Side-chain replacements in a nanobody modelled against a rhodanese domain

A tryptophan in a helix, followed closely by a lysine-rich loop, marked the site studied here on a rhodanese domain-containing protein from unclassified Desulfobacteraceae. The binder was a nanobody of 112 residues. All structures and effects on binding were computational judgements from a predicted interface, and none was measured.

Target sequence: MFNYPMVINSAWQKIKVKKIAPKDLANLIHNETVFILDVRPLNFKKNTSFIKNSVLCPLVFLRNRYGEIPKAQRIVITDWAMKQSPAAAKFLIAKGYPVVGVLKGGIERWESEKRPLEVRKPLTKLTPLSFHNQDTAHRRAPLP

Starting nanobody: EVQLVESGGGLVQAGGSLRLSCVASGITLSSNVNAWYRQPPGNERDWVATIFGKKTDYADSVKGRFTVSRDNAKNTLYLQMNSLEPEDTATYYCWDQYETIWGQGTLVTVSS

Predicted structure:
């Protein structure tokens, strides 16, 4: 969403965003429900490893998709190395989302500290940002 | 110790008005993003209004009826709620973005 004119808006640029160490994020996940937003690009070579239950929304799509994000849950934003997550956080705060912070050092640091990651196939399409099981929702009723 | 304490909730008839207050201690609100959220009975918490400096923003459902403001001298956030409707019934929460904390909430009940 942000370009240089949007990023230099002085009022919203002054928003302070907490940087959450991997240990603290692990504790937060263990102790409460948080929505973990991953803003890595779809074509990022290392997006196949991810924090359990995190939801991918590349930064480039966030301005068009942020309304899909649940406002009921506190949000932590991740990326690979914390280069884009602070901008995503400021955007969401300005849109009325309760952002706890960004993962300090990104998933790169999380991985270097040997914290748990799940593995997925490379993504070619965006998925829904709200959590729902994909069972038989689009399947016809079984034949007798 | 950092605290947010909401007050001013209660029972009000539809069409009525209430002013909610959120008194902060241990932090200075004037330099922070602050917001009001609400949680209707049996539903998820939802955003109501945000203030940062002189900028404000509102959920569509409350625009024109609710006004968020801040009194820096009293370190207090306000929500003026006018033309209340039964669907405004909820527990209202104050949020401080810098400390990432909620207040305890104040219940507003709007009767028809």
């Amino acid at each position: 969403m942000f370009n240089y004119p949007m990023v230099i808006n002085s009022a919203w640029q002054k928003i302070k965003v907490k940087k959450i160490a991997p240990k603290d994020l692990a504790n937060l996940i263990h102790n409460e429900t948080v929505f973990i937003l991953d803003v890595r690009p779809l074509n990022f070579k290392k997006n196949t490893s991810f924090i359990k239950n995190s939801v991918l929304c590349p930064l480039v799509f966030l301005r068009n998709r942020y309304g899909e994000i649940p406002k009921a849950q506190r949000i932590v934003i991740t990326d690979w190395a914390m280069k884009q997550s602070p901008a995503a956080a400021k955007f969401l705060i300005a849109k009325g989302y309760p952002v706890v912070g960004v993962l300090k050092g990104g998933i790169e640091r999380w991985e270097s500290e040997k914290r748990p990651l799940e593995v997925r196939k490379p993504l070619t399409k965006l998925t829904p940002l709200s959590f729902h099981n994909q069972d038989t929702a689009h399947r016809r009723a079984p034949l007798p | 110790e950092v605290q947010l304490v909401e007050s001013g909730g209660g029972l009000v008839q539809a069409g009525g008005s209430l002013r909610l207050s959120c008194v902060a201690s241990g932090i200075t609100l004037s330099s922070n993003v602050n917001a009001w959220y609400r949680q209707p009975p049996g539903n998820e918490r939802d955003w109501v209004a945000t203030i940062f400096g002189k900028k404000t923003d509102y959920a569509d459902s409350v625009k024109g009826r609710f006004t968020v403001s801040r009194d820096n001298a009293k370190n207090t956030l306000y929500l003026q709620m006018n033309s209340l409707e039964p669907e405004d019934t909820a527990t209202y929460y104050c949020w401080d973005q810098y400390e990432t904390i909620w207040g305890q909430g104040t219940l507003v009940t709007v009767s028809s």

Residues were numbered sequentially along each chain, without an antibody numbering scheme. At the start, the binder's CDR2 lay against target Trp12 and its neighbours, CDR1 met Ile15 and Ile93, and CDR3 reached Lys18, Arg74, Ile93 and Pro98 to Val100. The framework also contributed, notably around target Gly96 and Pro98. Each round altered the running best, initially this design, and all replacements refer to the binder.

Round 1 introduced Ser31Lys + Tyr98Val. Ser31, in CDR1, had no stable target contact, and Tyr98, in CDR3, only grazed target Lys18. The model predicted a stronger interface, and the pair entered the running best. The new residues were no more engaged than the old, and binder Lys55 lost contact with target Ala11. The contacts did not explain the gain, and neither replacement could be credited alone.

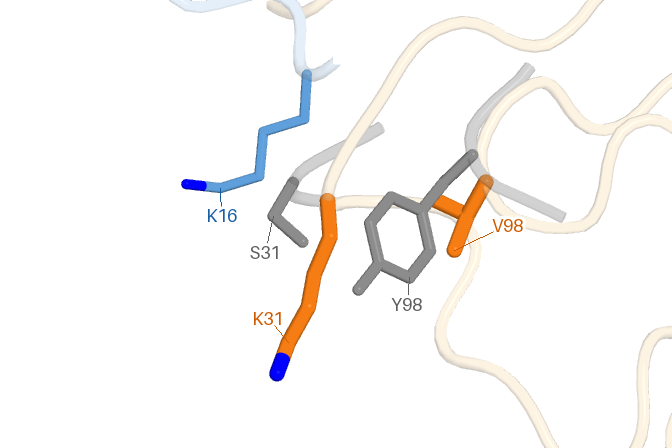
Ser31Lys + Tyr98Val with target Lys16, showing old side chains in gray, new ones in orange and target residues in blue. These views use one predicted model apiece and draw its polar contacts as dashes; the text follows the consensus of the predictions, so the two can differ.

Round 2 tested Thr100Asp in CDR3, where the threonine hydrogen-bonded to target Lys18 and lay against both it and target Val100. The predicted outcome was a large loss of binding, and the replacement was dropped. The variant could not be placed reliably. A nearby lysine might seem to invite an acid, but the carboxylate may have fitted poorly beside the nonpolar valine.

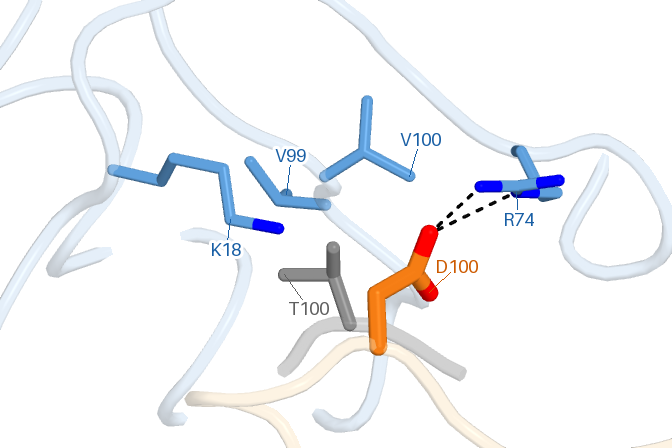
Thr100Asp with target Lys18, Arg74, Val99 and Val100.

Round 3 made Glu99Tyr in CDR3, at a residue with a backbone hydrogen bond to target Lys18. With this change, binding was expected to hold about steady, and the running best stood. The tyrosine only brushed Lys18, while binder Lys55 regained target Ala11. The glutamate side chain had probably contributed little.

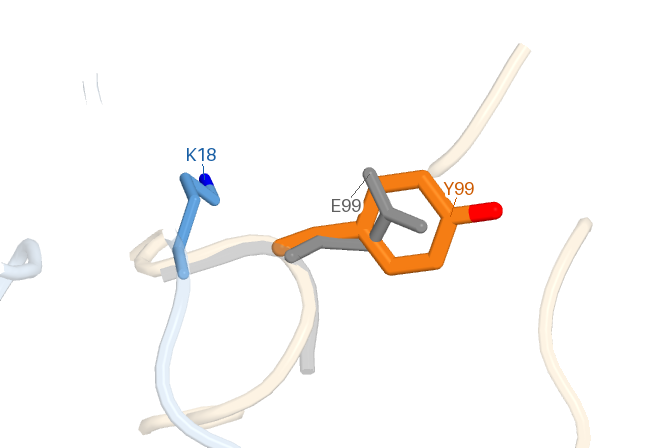
Glu99Tyr with target Lys18.

Round 4 tested Phe52Tyr in CDR2, whose ring rested on target Ala11, Trp12 and Ile15. The model indicated a weaker interface, so phenylalanine stayed. The tyrosine hydrogen-bonded to the Ala11 backbone and still touched Trp12, but lost Ile15. The added hydroxyl may have cost more in this largely nonpolar patch than its bond repaid.

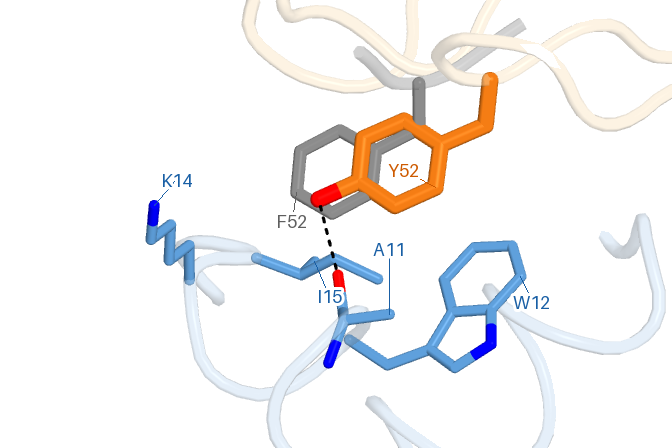
Phe52Tyr with target Ala11, Trp12, Lys14 and Ile15.

Round 5 introduced Thr100Ala, removing the hydroxyl from the residue that met target Lys18 and Val100. The computed outcome was a gain in binding, and this variant became the running best. Alanine kept the contact with target Val100 and formed a backbone hydrogen bond to Arg74. The backbone bond to target Lys18 passed from binder Glu99 to binder Val98, and Lys55 again reached target Ala11. A smaller side chain probably let CDR3 settle more comfortably, outweighing the lost threonine bond.

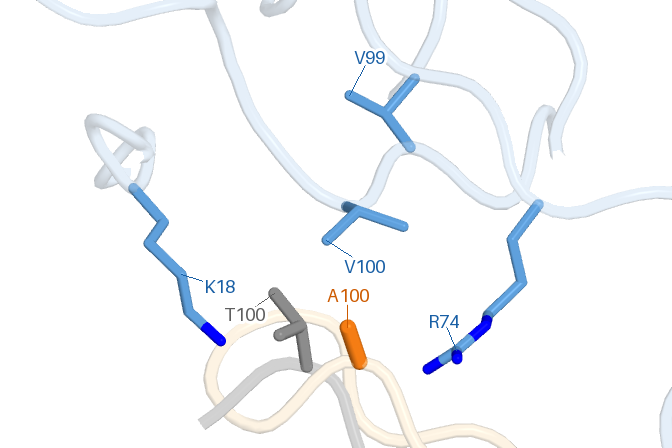
Thr100Ala with target Lys18, Arg74, Val99 and Val100.

Round 6 repeated Phe52Tyr on this background, where the phenylalanine touched target Trp12, Lys14 and Ile15. The prediction was for looser binding, and the replacement was discarded. Tyrosine retained all these contacts and added hydrogen bonds to the backbone of Lys14 and Ile15. The contacts alone did not explain the loss, although the cost of stripping water from a hydroxyl would fit both tyrosine results.

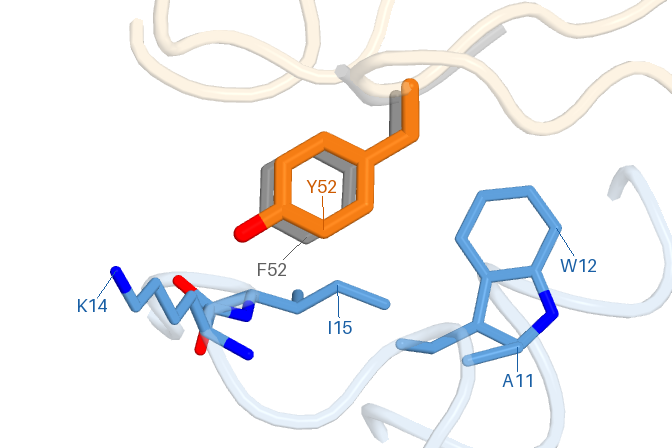
Phe52Tyr on the Ala100 background, with target Ala11, Trp12, Lys14 and Ile15.

Round 7 combined Val33His + Lys55Arg. Val33, in CDR1, sat against target Ile15 and Ile93, and Lys55, in CDR2, against Ala11 and Trp12. The model predicted a much weaker interface, and neither was kept. No dependable binding arrangement emerged. A larger, polar ring could have been unsuited to the two isoleucines, but its effect was not separated from that of the arginine.

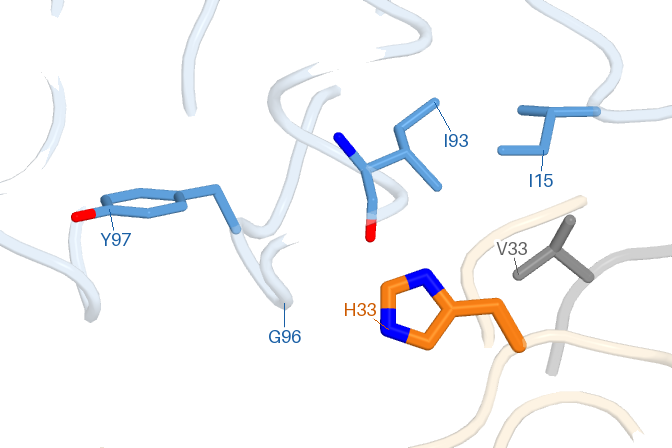
Val33His with target Ile15, Ile93, Gly96 and Tyr97.

Round 8 paired Phe52Trp + Ala100Val, enlarging both the ring on target Trp12, Lys14 and Ile15 and the residue beside target Arg74 and Val100. The outcome was a large predicted loss of binding, which left the running best unchanged. The nanobody's position became uncertain. Crowding at either site was plausible, and this round could not distinguish them.

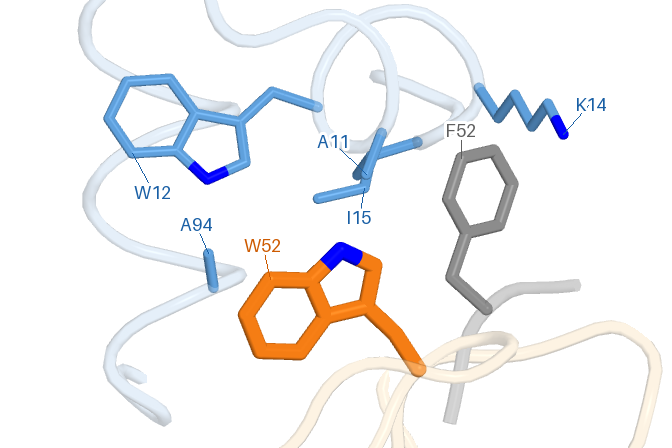
Phe52Trp with target Ala11, Trp12, Lys14, Ile15 and Ala94.

Round 9 introduced Phe52Ser + Lys55Arg, altering both CDR2 residues that touched target Trp12. Binding was expected to be far looser, and the pair was set aside. The model found no convincing placement. Serine would leave most of the ring's nonpolar footprint uncovered, a likely cause, although the arginine may have contributed.

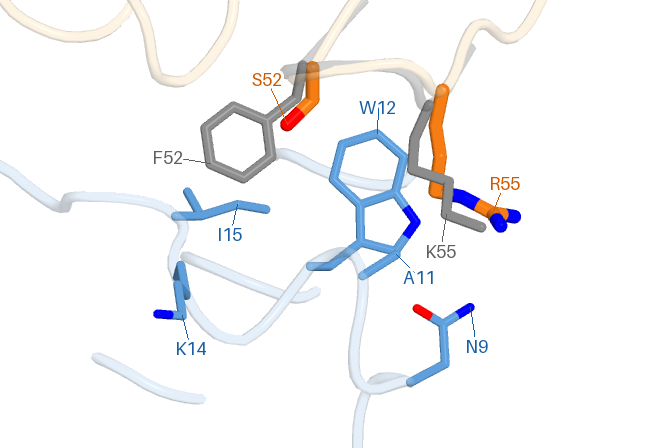
Phe52Ser + Lys55Arg with target Asn9, Ala11, Trp12, Lys14 and Ile15.

Round 10 tested Asp57Gln + Ala100Val. Asp57, in CDR2, had only a marginal contact with target Ala94, whereas Ala100 touched target Val100 and bonded through its backbone to Arg74. The model indicated a severely weakened interface, and both were dropped. The complex was too uncertain to assign contacts. Suspicion fell on the bulkier residue at the more engaged position, binder 100, but that valine was never tested alone.

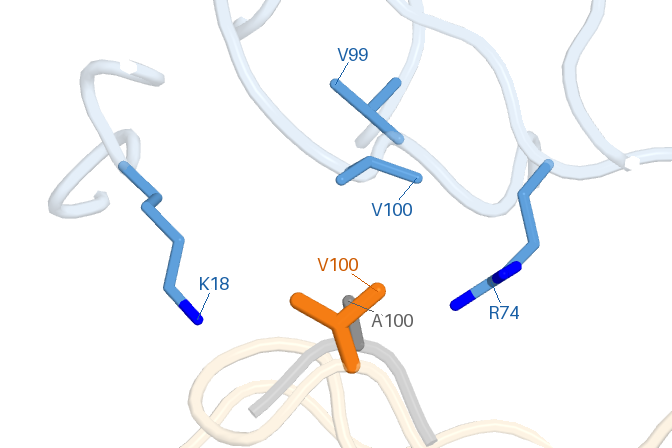
Ala100Val with target Lys18, Arg74, Val99 and Val100.

Round 11 combined Phe52Tyr + Lys55Arg, at the ring contacting target Trp12, Lys14 and Ile15 and the lysine contacting Ala11 and Trp12. The computed outcome was a loss of binding, and the running best stood. Tyrosine touched Trp12 and Ile15 and bonded to the Lys14 backbone, while arginine kept only Ala11. The result resembled that of tyrosine alone, suggesting that arginine neither rescued it nor, by itself, accounted for the large losses in rounds 7 and 9.

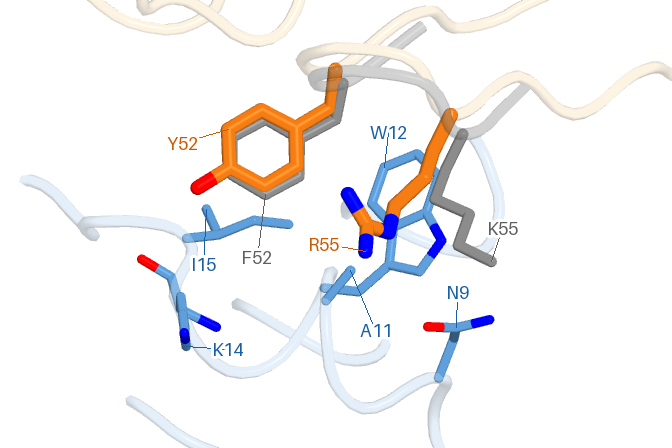
Phe52Tyr + Lys55Arg with target Asn9, Ala11, Trp12, Lys14 and Ile15.

Round 12 made Gln97Trp in CDR3, where the glutamine lay against target Ile93 and hydrogen-bonded to the backbone of target Val99. The prediction was for much looser binding, so glutamine was retained. No reliable complex was obtained. A rigid indole probably could neither fit the same space nor reproduce that bond.

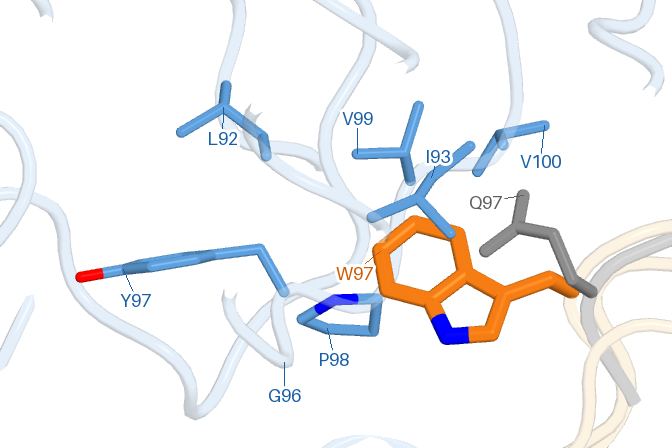
Gln97Trp laid onto the earlier design's pose, with target Leu92, Ile93 and Gly96 to Val100.

Round 13 introduced Val33Trp + Ala100Pro, at the valine touching target Ile15 and Ile93 and the alanine bonded to target Arg74. The model predicted a far weaker interface, and the pair was discarded. It gave no trustworthy position for the nanobody. Tryptophan may have crowded the isoleucines, and proline, which lacks an amide hydrogen, may have disturbed CDR3 backbone bonding. Either could have been responsible.

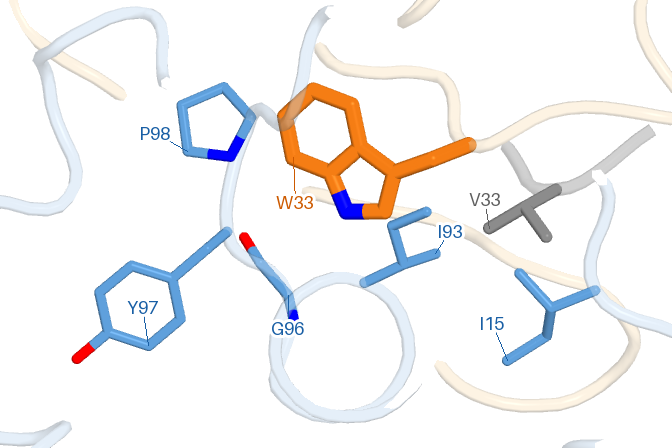
Val33Trp with target Ile15, Ile93, Gly96, Tyr97 and Pro98.

Round 14 tested Ala100Asn, again at the residue beside target Arg74 and Val100. The expected outcome was a large loss of binding, and alanine stayed. The binding mode was unresolved. Because neutral asparagine fared like aspartate, charge alone was an unlikely explanation. The position appeared to tolerate threonine, prefer alanine and exclude polar groups that reached farther out.

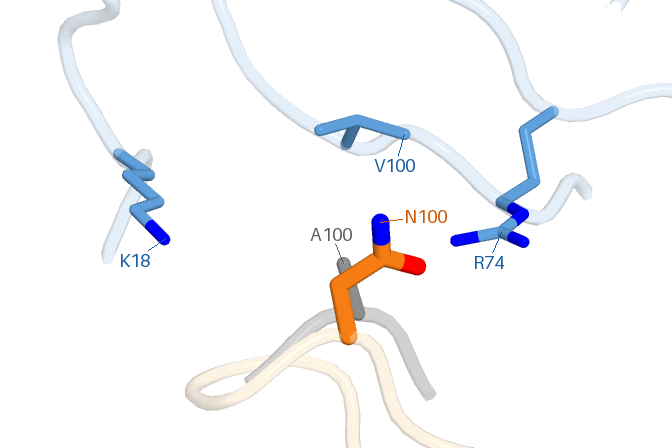
Ala100Asn with target Lys18, Arg74 and Val100.

Round 15 examined Phe52Trp alone, replacing the ring against target Trp12, Lys14 and Ile15. Binding was predicted to loosen greatly, and the replacement was not kept. The nanobody could not be positioned with confidence. This change was therefore sufficient for a loss like that in round 8, probably because the indole was too large for the space.

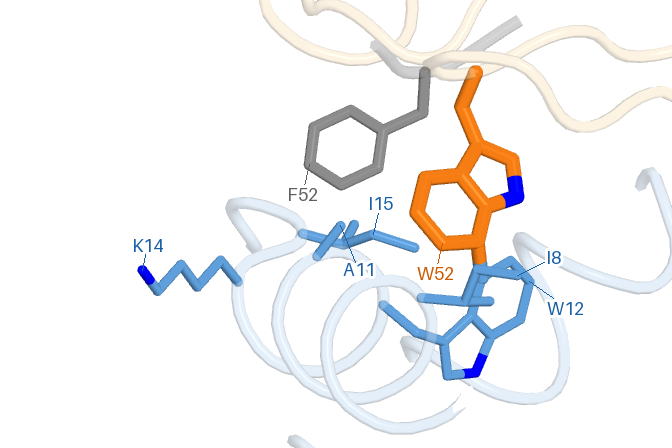
Phe52Trp with target Ile8, Ala11, Trp12, Lys14 and Ile15.

Round 16 made Val98Trp in CDR3, where the valine's only contact was a backbone hydrogen bond to target Lys18. The model indicated a stronger interface, and the variant became the running best. Tryptophan kept that bond and lay against target Lys16, Val17 and Lys18, while the nanobody shifted on the target. The broad indole probably covered the valine and the aliphatic stems of the lysines. The original tyrosine had made little contact here, so the gain may have depended on ring size, the intervening replacements or the shift.

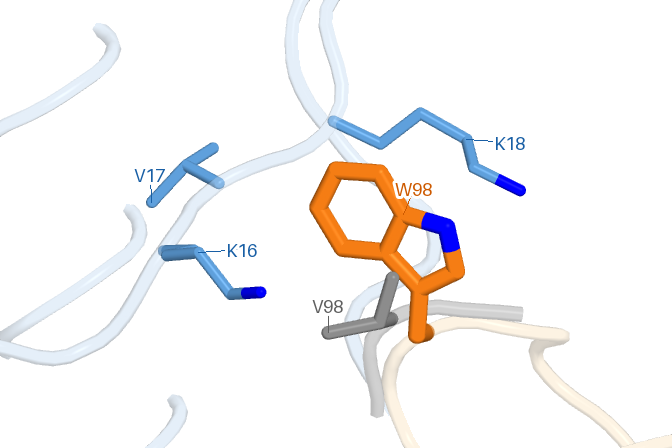
Val98Trp with target Lys16, Val17 and Lys18.

This variant was the best overall, differing from the start by Ser31Lys + Tyr98Trp + Thr100Ala. Its interface was modelled with confidence, and its predicted binding was far better than that of the starting nanobody.

Final nanobody: EVQLVESGGGLVQAGGSLRLSCVASGITLSKNVNAWYRQPPGNERDWVATIFGKKTDYADSVKGRFTVSRDNAKNTLYLQMNSLEPEDTATYYCWDQWEAIWGQGTLVTVSS

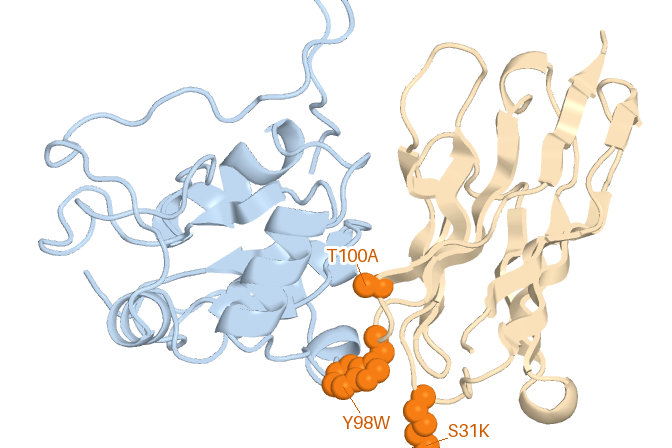
The final complex, with the target in pale blue, the binder in pale orange and side chains that differ from the start as orange spheres.

For this target, the predictions favored a close nonpolar fit combined with hydrogen bonds to the backbone. The binder did best with phenylalanine at 52 against target Trp12, Lys14 and Ile15, glutamine at 97 bonding to target Val99, tryptophan at 98 along target Lys16 to Lys18, and alanine at 100 beside target Arg74 and Val100. Binder Val33 and Lys55 were worth retaining, although they were replaced only in pairs. The framework residues Tyr37, Trp47 and Trp102, with Trp95 of CDR3, covered target Gly96 and Pro98 but were not varied, and binder positions 31 and 99 showed no clear side-chain requirement.

The predictions disfavored tyrosine or tryptophan at binder 52, tryptophan at 97, and aspartate or asparagine at 100. Paired replacements also cautioned against rings at 33, serine at 52, and valine or proline at 100. Extra hydrogen bonds did not by themselves improve predicted binding, and added bulk helped only at 98, where the previous side chain had left target surface uncovered.